# Antibody mutations at an arginine-rich surface of PF0239

The antibody Fv covers a charged helix and the neighbouring loops of the UPF0147 protein PF0239 from Pyrococcus furiosus. Arginines cluster at one end of this helix, glutamates follow further along, and the loops offer prolines and polar groups.

Target sequence: MIVEVVVMTNIEERINQIIQVLREQVVQDTAVPRNIRRAAEQAIEALQNKEKEPAVRAADAIAILEEISEDPNMPLHTRTIIWEVLGALEQIK

Starting Fv: VH: QVQLVQSGAEVKKPGSSVKVSCKASGGTFNRYSIHWVRQAPGQGLEWMGEIVMSLLVPDYNQRFKGRVTITADESTSTAYMELSSLRSEDTAVYYCARADKDEDVIIIDIWGQGTLVTVSS VL: DIVMTQTPLSLSVTPGQPASISCRSSQSLEGSGGKNDLHWYLQKPGQSPQLLIYEASNRFSGVPDRFSGSGSGTDFTLKISRVEAEDVGVYYCMQYFYLPYTFGQGTKLEIK

The two are predicted to dock like this:
């Protein structure tokens, strides 16, 4: 039980870090168009859905972010952030 | 029929703060964002910020960063806007307005009645 | 910030005649899929703003068909085919493509 609690805490901490990156680096960035900021908000909502397992939450967020990942209006620094977020989400099993 | 009801008019001194409330009714509270827009006497509309009710995370117009705080209480379906370090140019009618966050388009369709804040020296 | 410039700032119209209001943005508001993140609002005297046109060209529910919006990118137009007395007020365009969201200065419509 103690080991299980620690593992779940680390997974939830990783999810929370991803949420914070999306919020601070995408949602609040004035150089990012609304459709991309909206996708980041939706990904955050998916990651916060405690009714689902972390891997399911991560998969839902990946699907959302991949839909906008090739948007030509996405700034270069935001594209880098989204790629890093997608990589981090893929590690959540 | 959804309504936004705002708190009453206030008269404030320079340097003080004001907190305006906006109570929403109807619909599900987690589908909405609440926007704050002000209008100085005889002037146009100025967007101040928003809060997404499902996330309780505000976005601010950077012009007001450091002076404005937008919060919400889910249990009462009420959003708040607090403006600190008031100046005479902050005299305005402050509106809250609702948008459905699940649309691809921000449809800001329902506005509160407005709250006059007067900052007198 | 995206600057929204409306012209004219004031117009006076004989009832039954058309009116046209221009809104120009300092940057393109056209996103993926060709949608333009621009709304038109009317603020009647003593009232809160009300939505007329969303996404540049779509009439909001309950808005008379004499109101129409057009344009894309940086240039947008609101037209009223036959002005009525109830159309008096200040018209605003608003962009929501980038933060902060911004309004035009307003166009006051009066009846001659």
């Amino acid at each position: 039980m103690i080991v299980e609690v620690v593992v779940m805490t680390n997974i939830e901490e990783r999810i929370n870090q991803i949420i914070q990156v999306l919020r601070e680096q995408v949602v609040q960035d004035t150089a990012v168009p609304r459709n991309i900021r909206r996708a980041a908000e939706q990904a955050i909502e998916a990651l916060q859905n405690k009714e689902k397992e972390p891997a399911v939450r991560a998969a839902d967020a990946i699907a959302i972010l991949e839909e906008i990942s090739e948007d030509p209006n996405m700034p270069l620094h935001t594209r880098t952030i989204i790629w890093e977020v997608l990589g981090a989400l893929e590690q959540i099993k | 029929q959804v309504q936004l009801v705002q708190s009453g008019a206030e008269v404030k001194k320079p340097g003080s703060s004001v907190k305006v409330s906006c109570k929403a009714s109807g619909g599900t509270f987690n589908r909405y964002s609440i926007h704050w827009v002000r209008q100085a006497p005889g002037q146009g509309l100025e967007w101040m910020g928003e809060i997404v009710m499902s996330l309780l995370v505000p976005d601010y117009n950077q012009r007001f960063k450091g002076r404005v705080t937008i919060t919400a209480d889910e249990s009462t379906s009420t959003a708040y806007m607090e403006l600190s370090s008031l100046r005479s140019e902050d005299t305005a009618v402050y509106y809250c307005a609702r948008a459905d966050k699940d649309e691809d388009v921000i449809i800001i369709d329902i506005w509160g009645q407005g709250t006059l804040v007067t900052v007198s020296s | 910030d995206i600057v929204m410039t409306q012209t004219p700032l004031s117009l006076s119209v004989t009832p039954g005649q058309p009116a046209s209001i221009s809104c120009r943005s300092s940057q393109s508001l056209e996103g993926s899929g060709g949608k333009n993140d621009l709304h038109w609002y009317l603020q009647k005297p003593g009232q809160s703003p009300q939505l007329l046109i969303y996404e540049a060209s779509n009439r909001f529910s309950g808005v008379p068909d004499r109101f129409s919006g057009s344009g894309s990118g940086t240039d947008f137009t609101l037209k009223i085919s036959r002005v009525e007395a109830e159309d008096v007020g200040v018209y605003y365009c608003m962009q929501y493509f980038y933060l902060p969201y911004t309004f035009g200065q307003g166009t006051k419509l009066e009846i001659k």

Numbering runs sequentially along each chain, without an antibody numbering scheme. Every structure, gain, loss and tie below is computed rather than measured. Each mutant is built on and compared with the best design so far, called the reference.

## 1. Light-chain Phe97Leu + Leu99Ser

With Phe97Leu + Leu99Ser in CDR-L3, predicted binding holds steady versus the starting design. Position 97 keeps its contact with target Pro33 and its backbone hydrogen bond to Arg34, but loses one to Arg37. The small serine only grazes target Thr30 and Arg37, and the pose shifts. Neither mutation is kept.

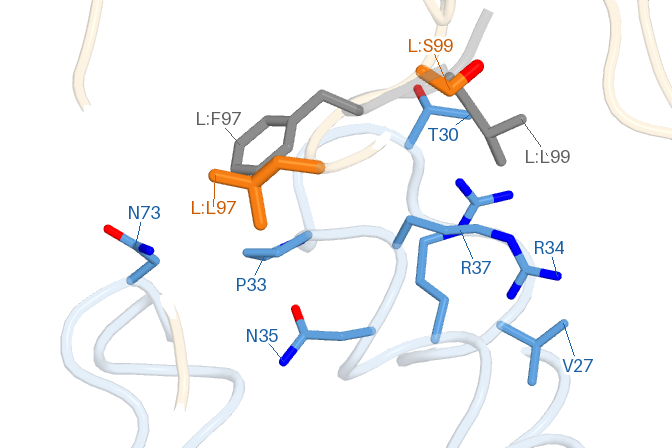
Light-chain Phe97Leu + Leu99Ser near target Thr30, Pro33, Arg34 and Arg37, with old side chains gray, new ones orange and target residues blue. These views use one predicted model apiece and draw its polar contacts as dashes; some don't hold up in repeat predictions, and the text doesn't count them.

## 2. Light-chain Leu99Ser

The sequence containing Leu99Ser alone is predicted to bind about as tightly as the reference. Serine still touches target Thr30 but gives up packing against Arg37, which gains a salt bridge to heavy-chain Asp59. These changes may offset each other. The leucine stays.

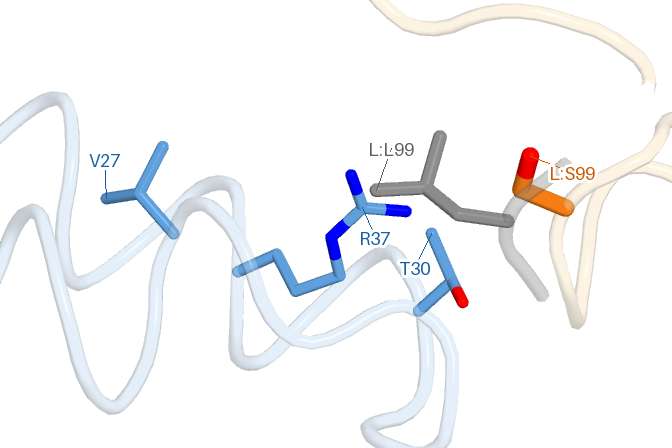
Light-chain Leu99Ser with target Val27, Thr30 and Arg37.

## 3. Heavy-chain Asp59Tyr + Val105Glu + light-chain Tyr98Met

In the Asp59Tyr + Val105Glu + Tyr98Met variant, modelled recognition improves slightly. In CDR-H2, Asp59 sits near the like charge of target Glu41. Tyrosine instead hydrogen bonds to that glutamate and the target's Val27 backbone, and lies against Arg37. Heavy-chain Glu105 has no stable target contact, while light-chain Met98 covers the same loop as before.

Relief of repulsion at position 59 is a plausible cause, though no mutant isolates it. All three mutations carry forward.

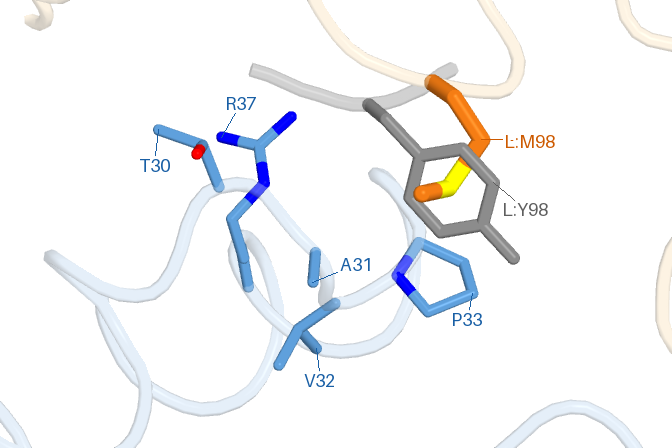
Light-chain Tyr98Met with target Ala31, Val32 and Pro33.

## 4. Heavy-chain Glu105Ile + light-chain Tyr96Phe + Leu99Ala

With Glu105Ile + Tyr96Phe + Leu99Ala, predicted binding deteriorates sharply. In the reference, light-chain Tyr96 rests against target Arg34, and light-chain Leu99 against target Thr30 and Arg37. The mutant cannot be placed reliably on the target, so its contacts cannot explain the loss or single out a mutation. The reference stands.

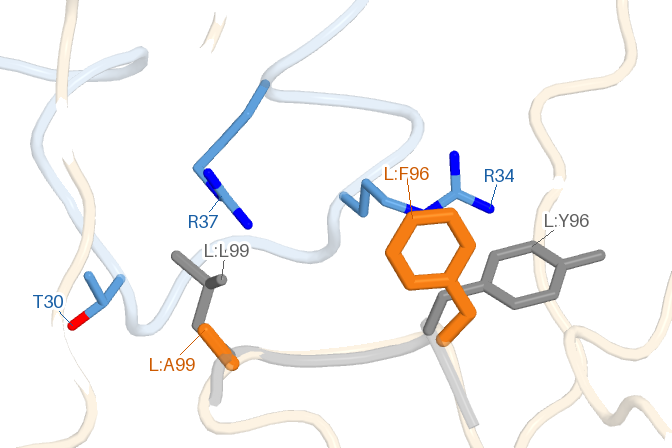
Light-chain Tyr96Phe + Leu99Ala with target Thr30, Arg34 and Arg37.

## 5. Heavy-chain Asp104Trp + light-chain Gly31Tyr

The sequence containing Asp104Trp + Gly31Tyr is predicted to bind far more tightly. In CDR-L1, a glycine that just brushes target Asn73 becomes a ring packed against target Asn35. In CDR-H3, tryptophan gives up a salt bridge to target Arg34 and hardly reaches Glu67, while heavy-chain Ile106 gains contact with target Arg38.

The added packing may help, but the contacts do not fully explain so large a gain. Both mutations enter the reference.

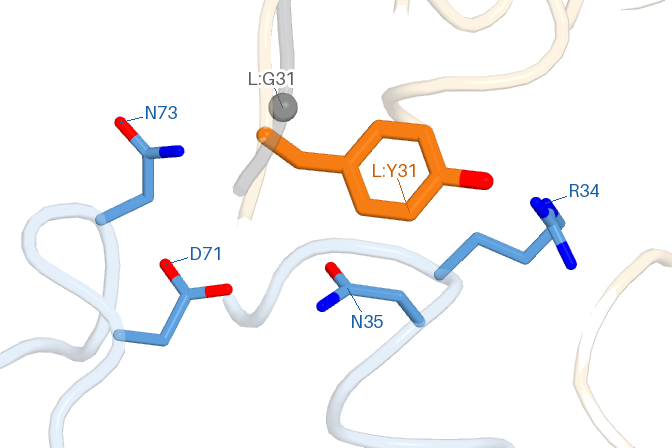
Light-chain Gly31Tyr with target Arg34, Asn35, Asp71 and Asn73.

## 6. Heavy-chain Trp104Lys + light-chain Tyr31Leu + Tyr96Glu

In the Trp104Lys + Tyr31Leu + Tyr96Glu variant, computed recognition is poorer. The leucine still meets target Asn35 and the glutamate adds a salt bridge to target Arg34, but the lysine finds no lasting partner. Heavy-chain Ser54 and Ile106 lose their respective contacts with target Glu45 and Arg38. A new salt bridge is not enough to carry this combination, which is dropped.

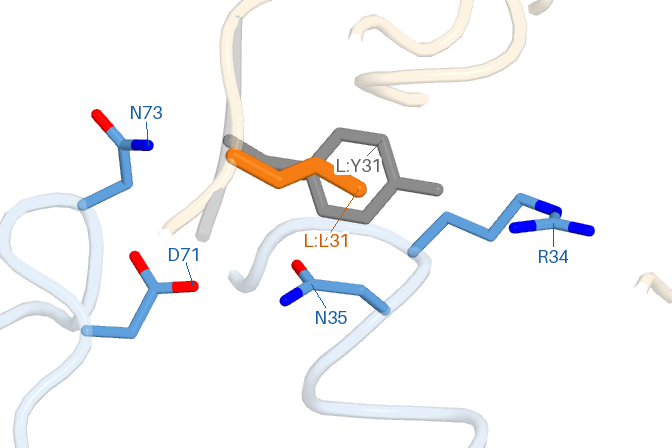
Light-chain Tyr31Leu with target Arg34, Asn35, Asp71 and Asn73.

## 7. Heavy-chain Ile106Glu

With Ile106Glu in CDR-H3, predicted binding improves over the reference. Isoleucine only packs against target Arg38. Glutamate preserves that contact and forms salt bridges with both Arg34 and Arg38, so the gain probably comes from matching their charge without sacrificing packing. The mutation is kept.

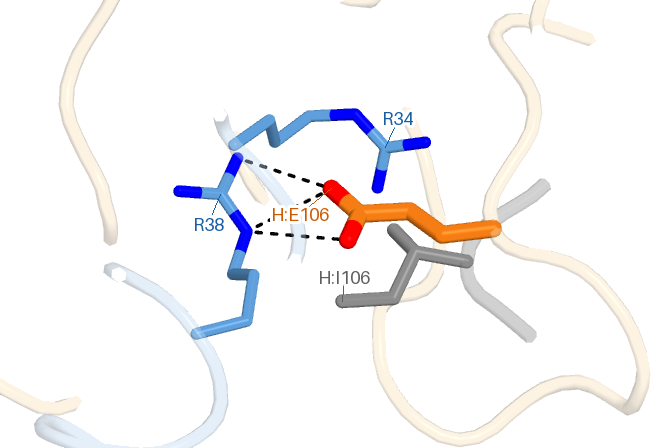
Heavy-chain Ile106Glu with target Arg34 and Arg38.

## 8. Light-chain Phe97Leu

The sequence containing Phe97Leu is expected to bind slightly more tightly. Leucine loses the ring's contact with target Asn73 but keeps Pro33 and the backbone bond to Arg34. Light-chain Ser32 gains a hydrogen bond to target Asp71, so the smaller residue may let nearby loops settle differently. Part of a neutral pair in mutant 1, this mutation now joins the reference.

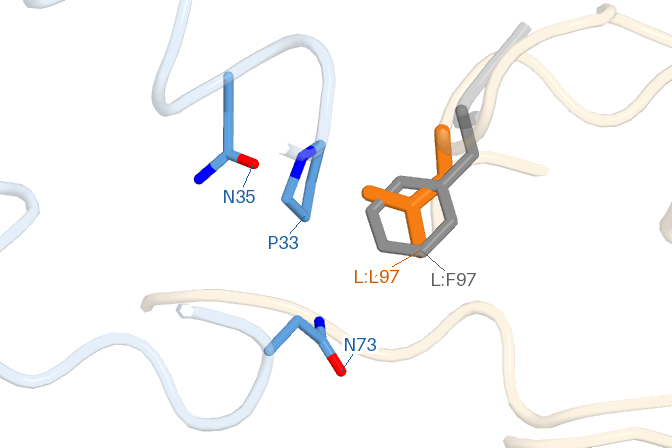
Light-chain Phe97Leu with target Pro33, Asn35 and Asn73.

## 9. Light-chain Met98Tyr

In the Met98Tyr variant, predicted recognition is about equal to that of the reference. Either side chain rests on target Pro33, suggesting that the ring adds little. Methionine stays.

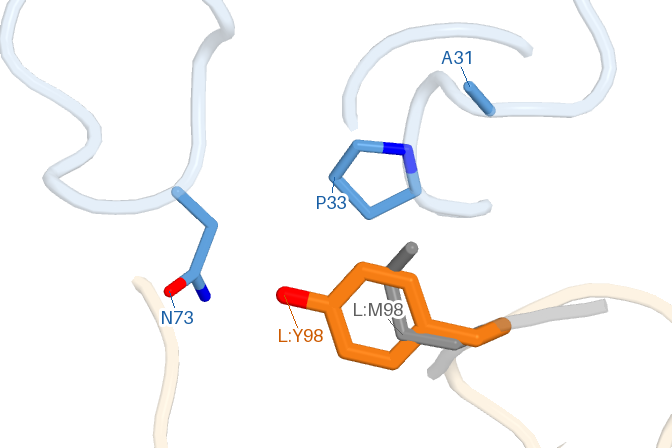
Light-chain Met98Tyr with target Ala31, Pro33 and Asn73.

## 10. Heavy-chain Leu55Ile + light-chain Met98Tyr

With Leu55Ile + Met98Tyr, modelled binding holds steady. In CDR-H2, isoleucine lies against target Glu41 as leucine does. The tyrosine now hydrogen bonds to target Asn73, while heavy-chain hydrogen bonds are both gained and lost, apparently an even trade. Neither mutation is retained.

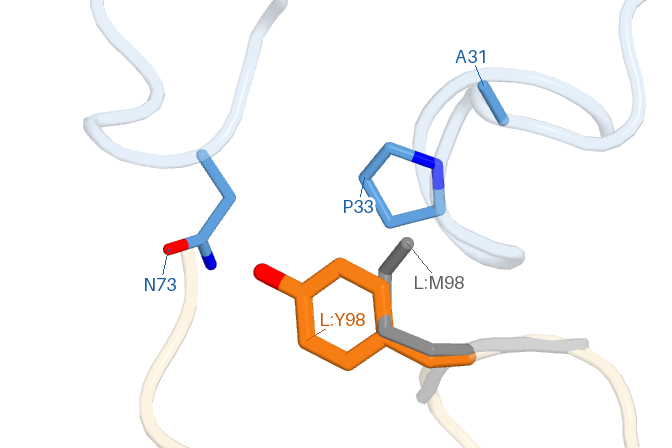
Light-chain Met98Tyr with target Ala31, Pro33 and Asn73.

## 11. Heavy-chain Leu55Ile + light-chain Leu97Ala + Met98Tyr

The sequence containing Leu55Ile + Leu97Ala + Met98Tyr is predicted to bind more loosely. It differs from mutant 10 only by Leu97Ala, which points to that mutation. Alanine keeps the backbone bond to target Arg34 but no longer packs against Pro33, probably because it is too short. The reference is unchanged.

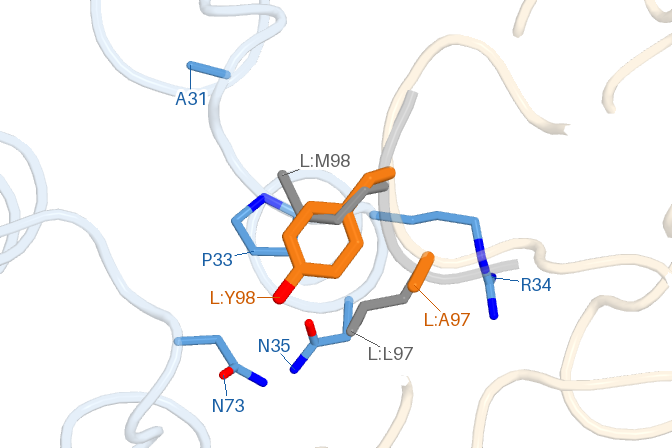
Light-chain Leu97Ala + Met98Tyr with target Pro33, Arg34 and Asn73.

## 12. Light-chain Glu30Asn + Ser32Lys + Met98Tyr

In the Glu30Asn + Ser32Lys + Met98Tyr variant, computed recognition roughly matches the reference. CDR-L1 position 30 bonds to target Asn73 through its backbone, which asparagine preserves, and tyrosine still covers target Pro33. Lysine loses serine's hydrogen bonds to target Asp71, which seem dispensable in this combination. None of the three is kept.

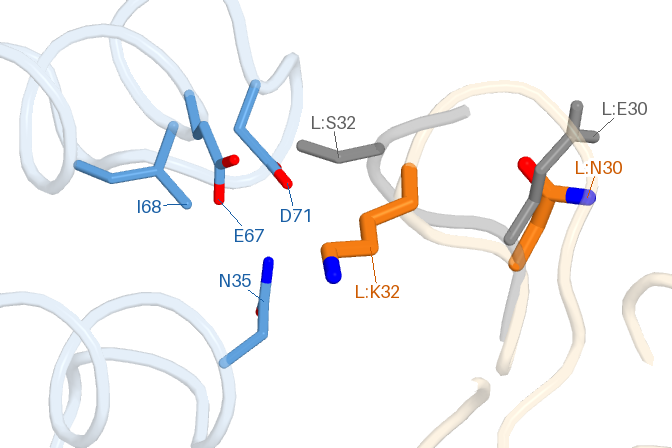
Light-chain Glu30Asn + Ser32Lys with target Asn35, Glu67, Ile68 and Asp71.

## 13. Heavy-chain Val57Phe + light-chain Glu30His + Tyr101Asp

With Val57Phe + Glu30His + Tyr101Asp, predicted binding stays level. Phenylalanine contacts target Gln28 in place of Val27, and histidine keeps the backbone bond to target Asn73. Aspartate loses the CDR-L3 tyrosine's hold on target Arg34 and Arg37. New contacts, including a salt bridge from heavy-chain Glu105 to target Arg34, may compensate. The reference stands.

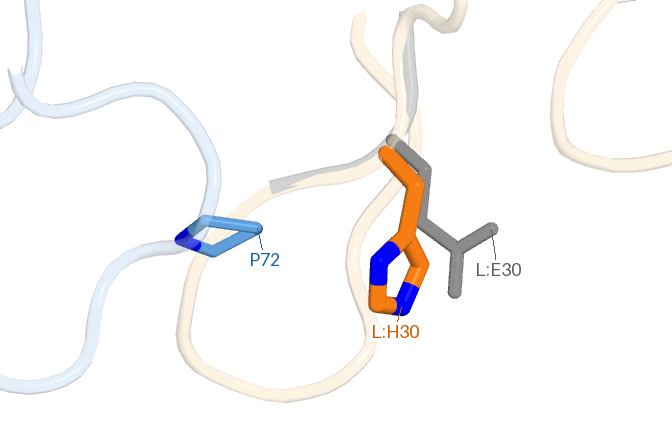
Light-chain Glu30His with target Pro72.

## 14. Light-chain Asp37Gln

The sequence containing Asp37Gln is predicted to bind far more loosely. This CDR-L1 aspartate forms a salt bridge with target Arg34, which neutral glutamine cannot reproduce. Losing it is the likely cause, although the mutant yields no trustworthy pose to inspect. The aspartate stays.

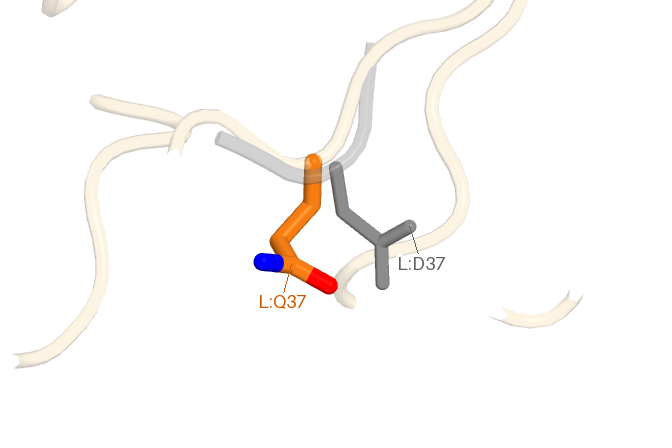
Light-chain Asp37Gln, with the old binder laid onto the new pose.

## 15. Heavy-chain Arg31Asn + Leu55Tyr + light-chain Glu30Ser

In the Arg31Asn + Leu55Tyr + Glu30Ser variant, modelled recognition is essentially unchanged. Neither residue at CDR-H1 position 31 consistently reaches the target. Tyrosine takes over the packing against target Glu41, and serine maintains the backbone bond to target Asn73. These positions appear tolerant, and the mutations are not carried forward.

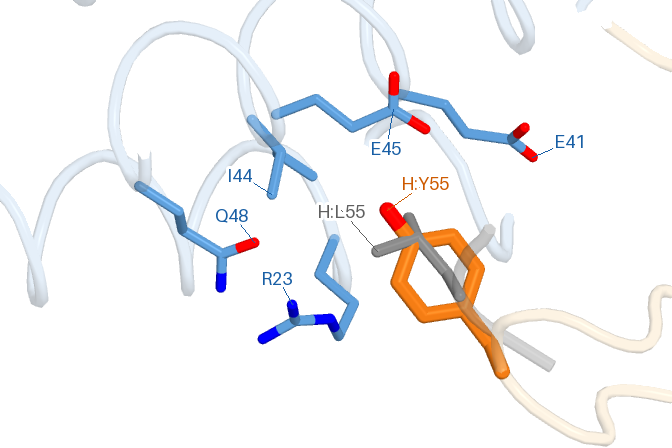
Heavy-chain Leu55Tyr with target Glu41, Ile44 and Glu45.

## 16. Light-chain Tyr96Lys

With Tyr96Lys, predicted binding deteriorates slightly. Lysine retains the packing and backbone hydrogen bond to target Arg34, but puts a positive charge beside it. Repulsion probably accounts for the loss, perhaps softened by new contacts from heavy-chain Trp104. The tyrosine stays.

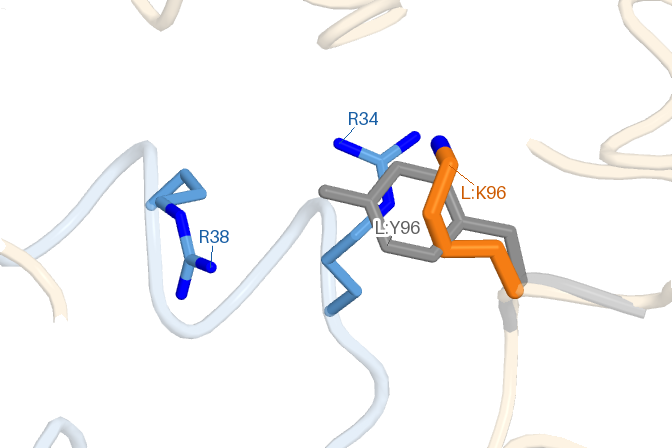
Light-chain Tyr96Lys with target Arg34 and Arg38.

## What the predictions favor

The best design overall is mutant 8, predicted to bind far better than the start. It carries heavy-chain Asp59Tyr + Asp104Trp + Val105Glu + Ile106Glu and light-chain Gly31Tyr + Phe97Leu + Tyr98Met.

Final Fv: VH: QVQLVQSGAEVKKPGSSVKVSCKASGGTFNRYSIHWVRQAPGQGLEWMGEIVMSLLVPYYNQRFKGRVTITADESTSTAYMELSSLRSEDTAVYYCARADKDEWEEIIDIWGQGTLVTVSS VL: DIVMTQTPLSLSVTPGQPASISCRSSQSLEYSGGKNDLHWYLQKPGQSPQLLIYEASNRFSGVPDRFSGSGSGTDFTLKISRVEAEDVGVYYCMQYLMLPYTFGQGTKLEIK

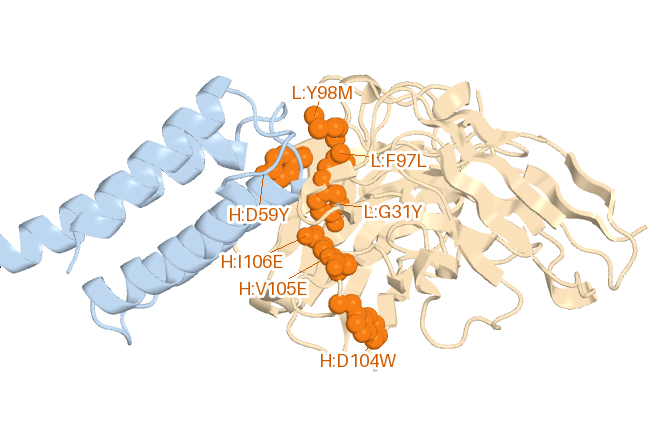
The final complex, with the target pale blue, the binder pale orange and side chains that differ from the start as orange spheres.

The predictions favor well-placed acidic residues facing target Arg34 and Arg38, most clearly light-chain Asp37 and heavy-chain Glu106. Around these charges they favor packing: tyrosine at light-chain 96 against target Arg34, and a hydrophobic residue such as leucine at light-chain 97 against target Pro33. Heavy-chain Tyr59 and Trp104 and light-chain Tyr31 belong to favorable combinations, though their individual contributions are unresolved.

Light-chain positions 30 and 98 and heavy-chain 55 appear to leave room for variation. The changes to avoid, by these predictions, are neutralizing light-chain 37, trimming light-chain 97 to alanine, and placing a positive charge at light-chain 96 beside target Arg34.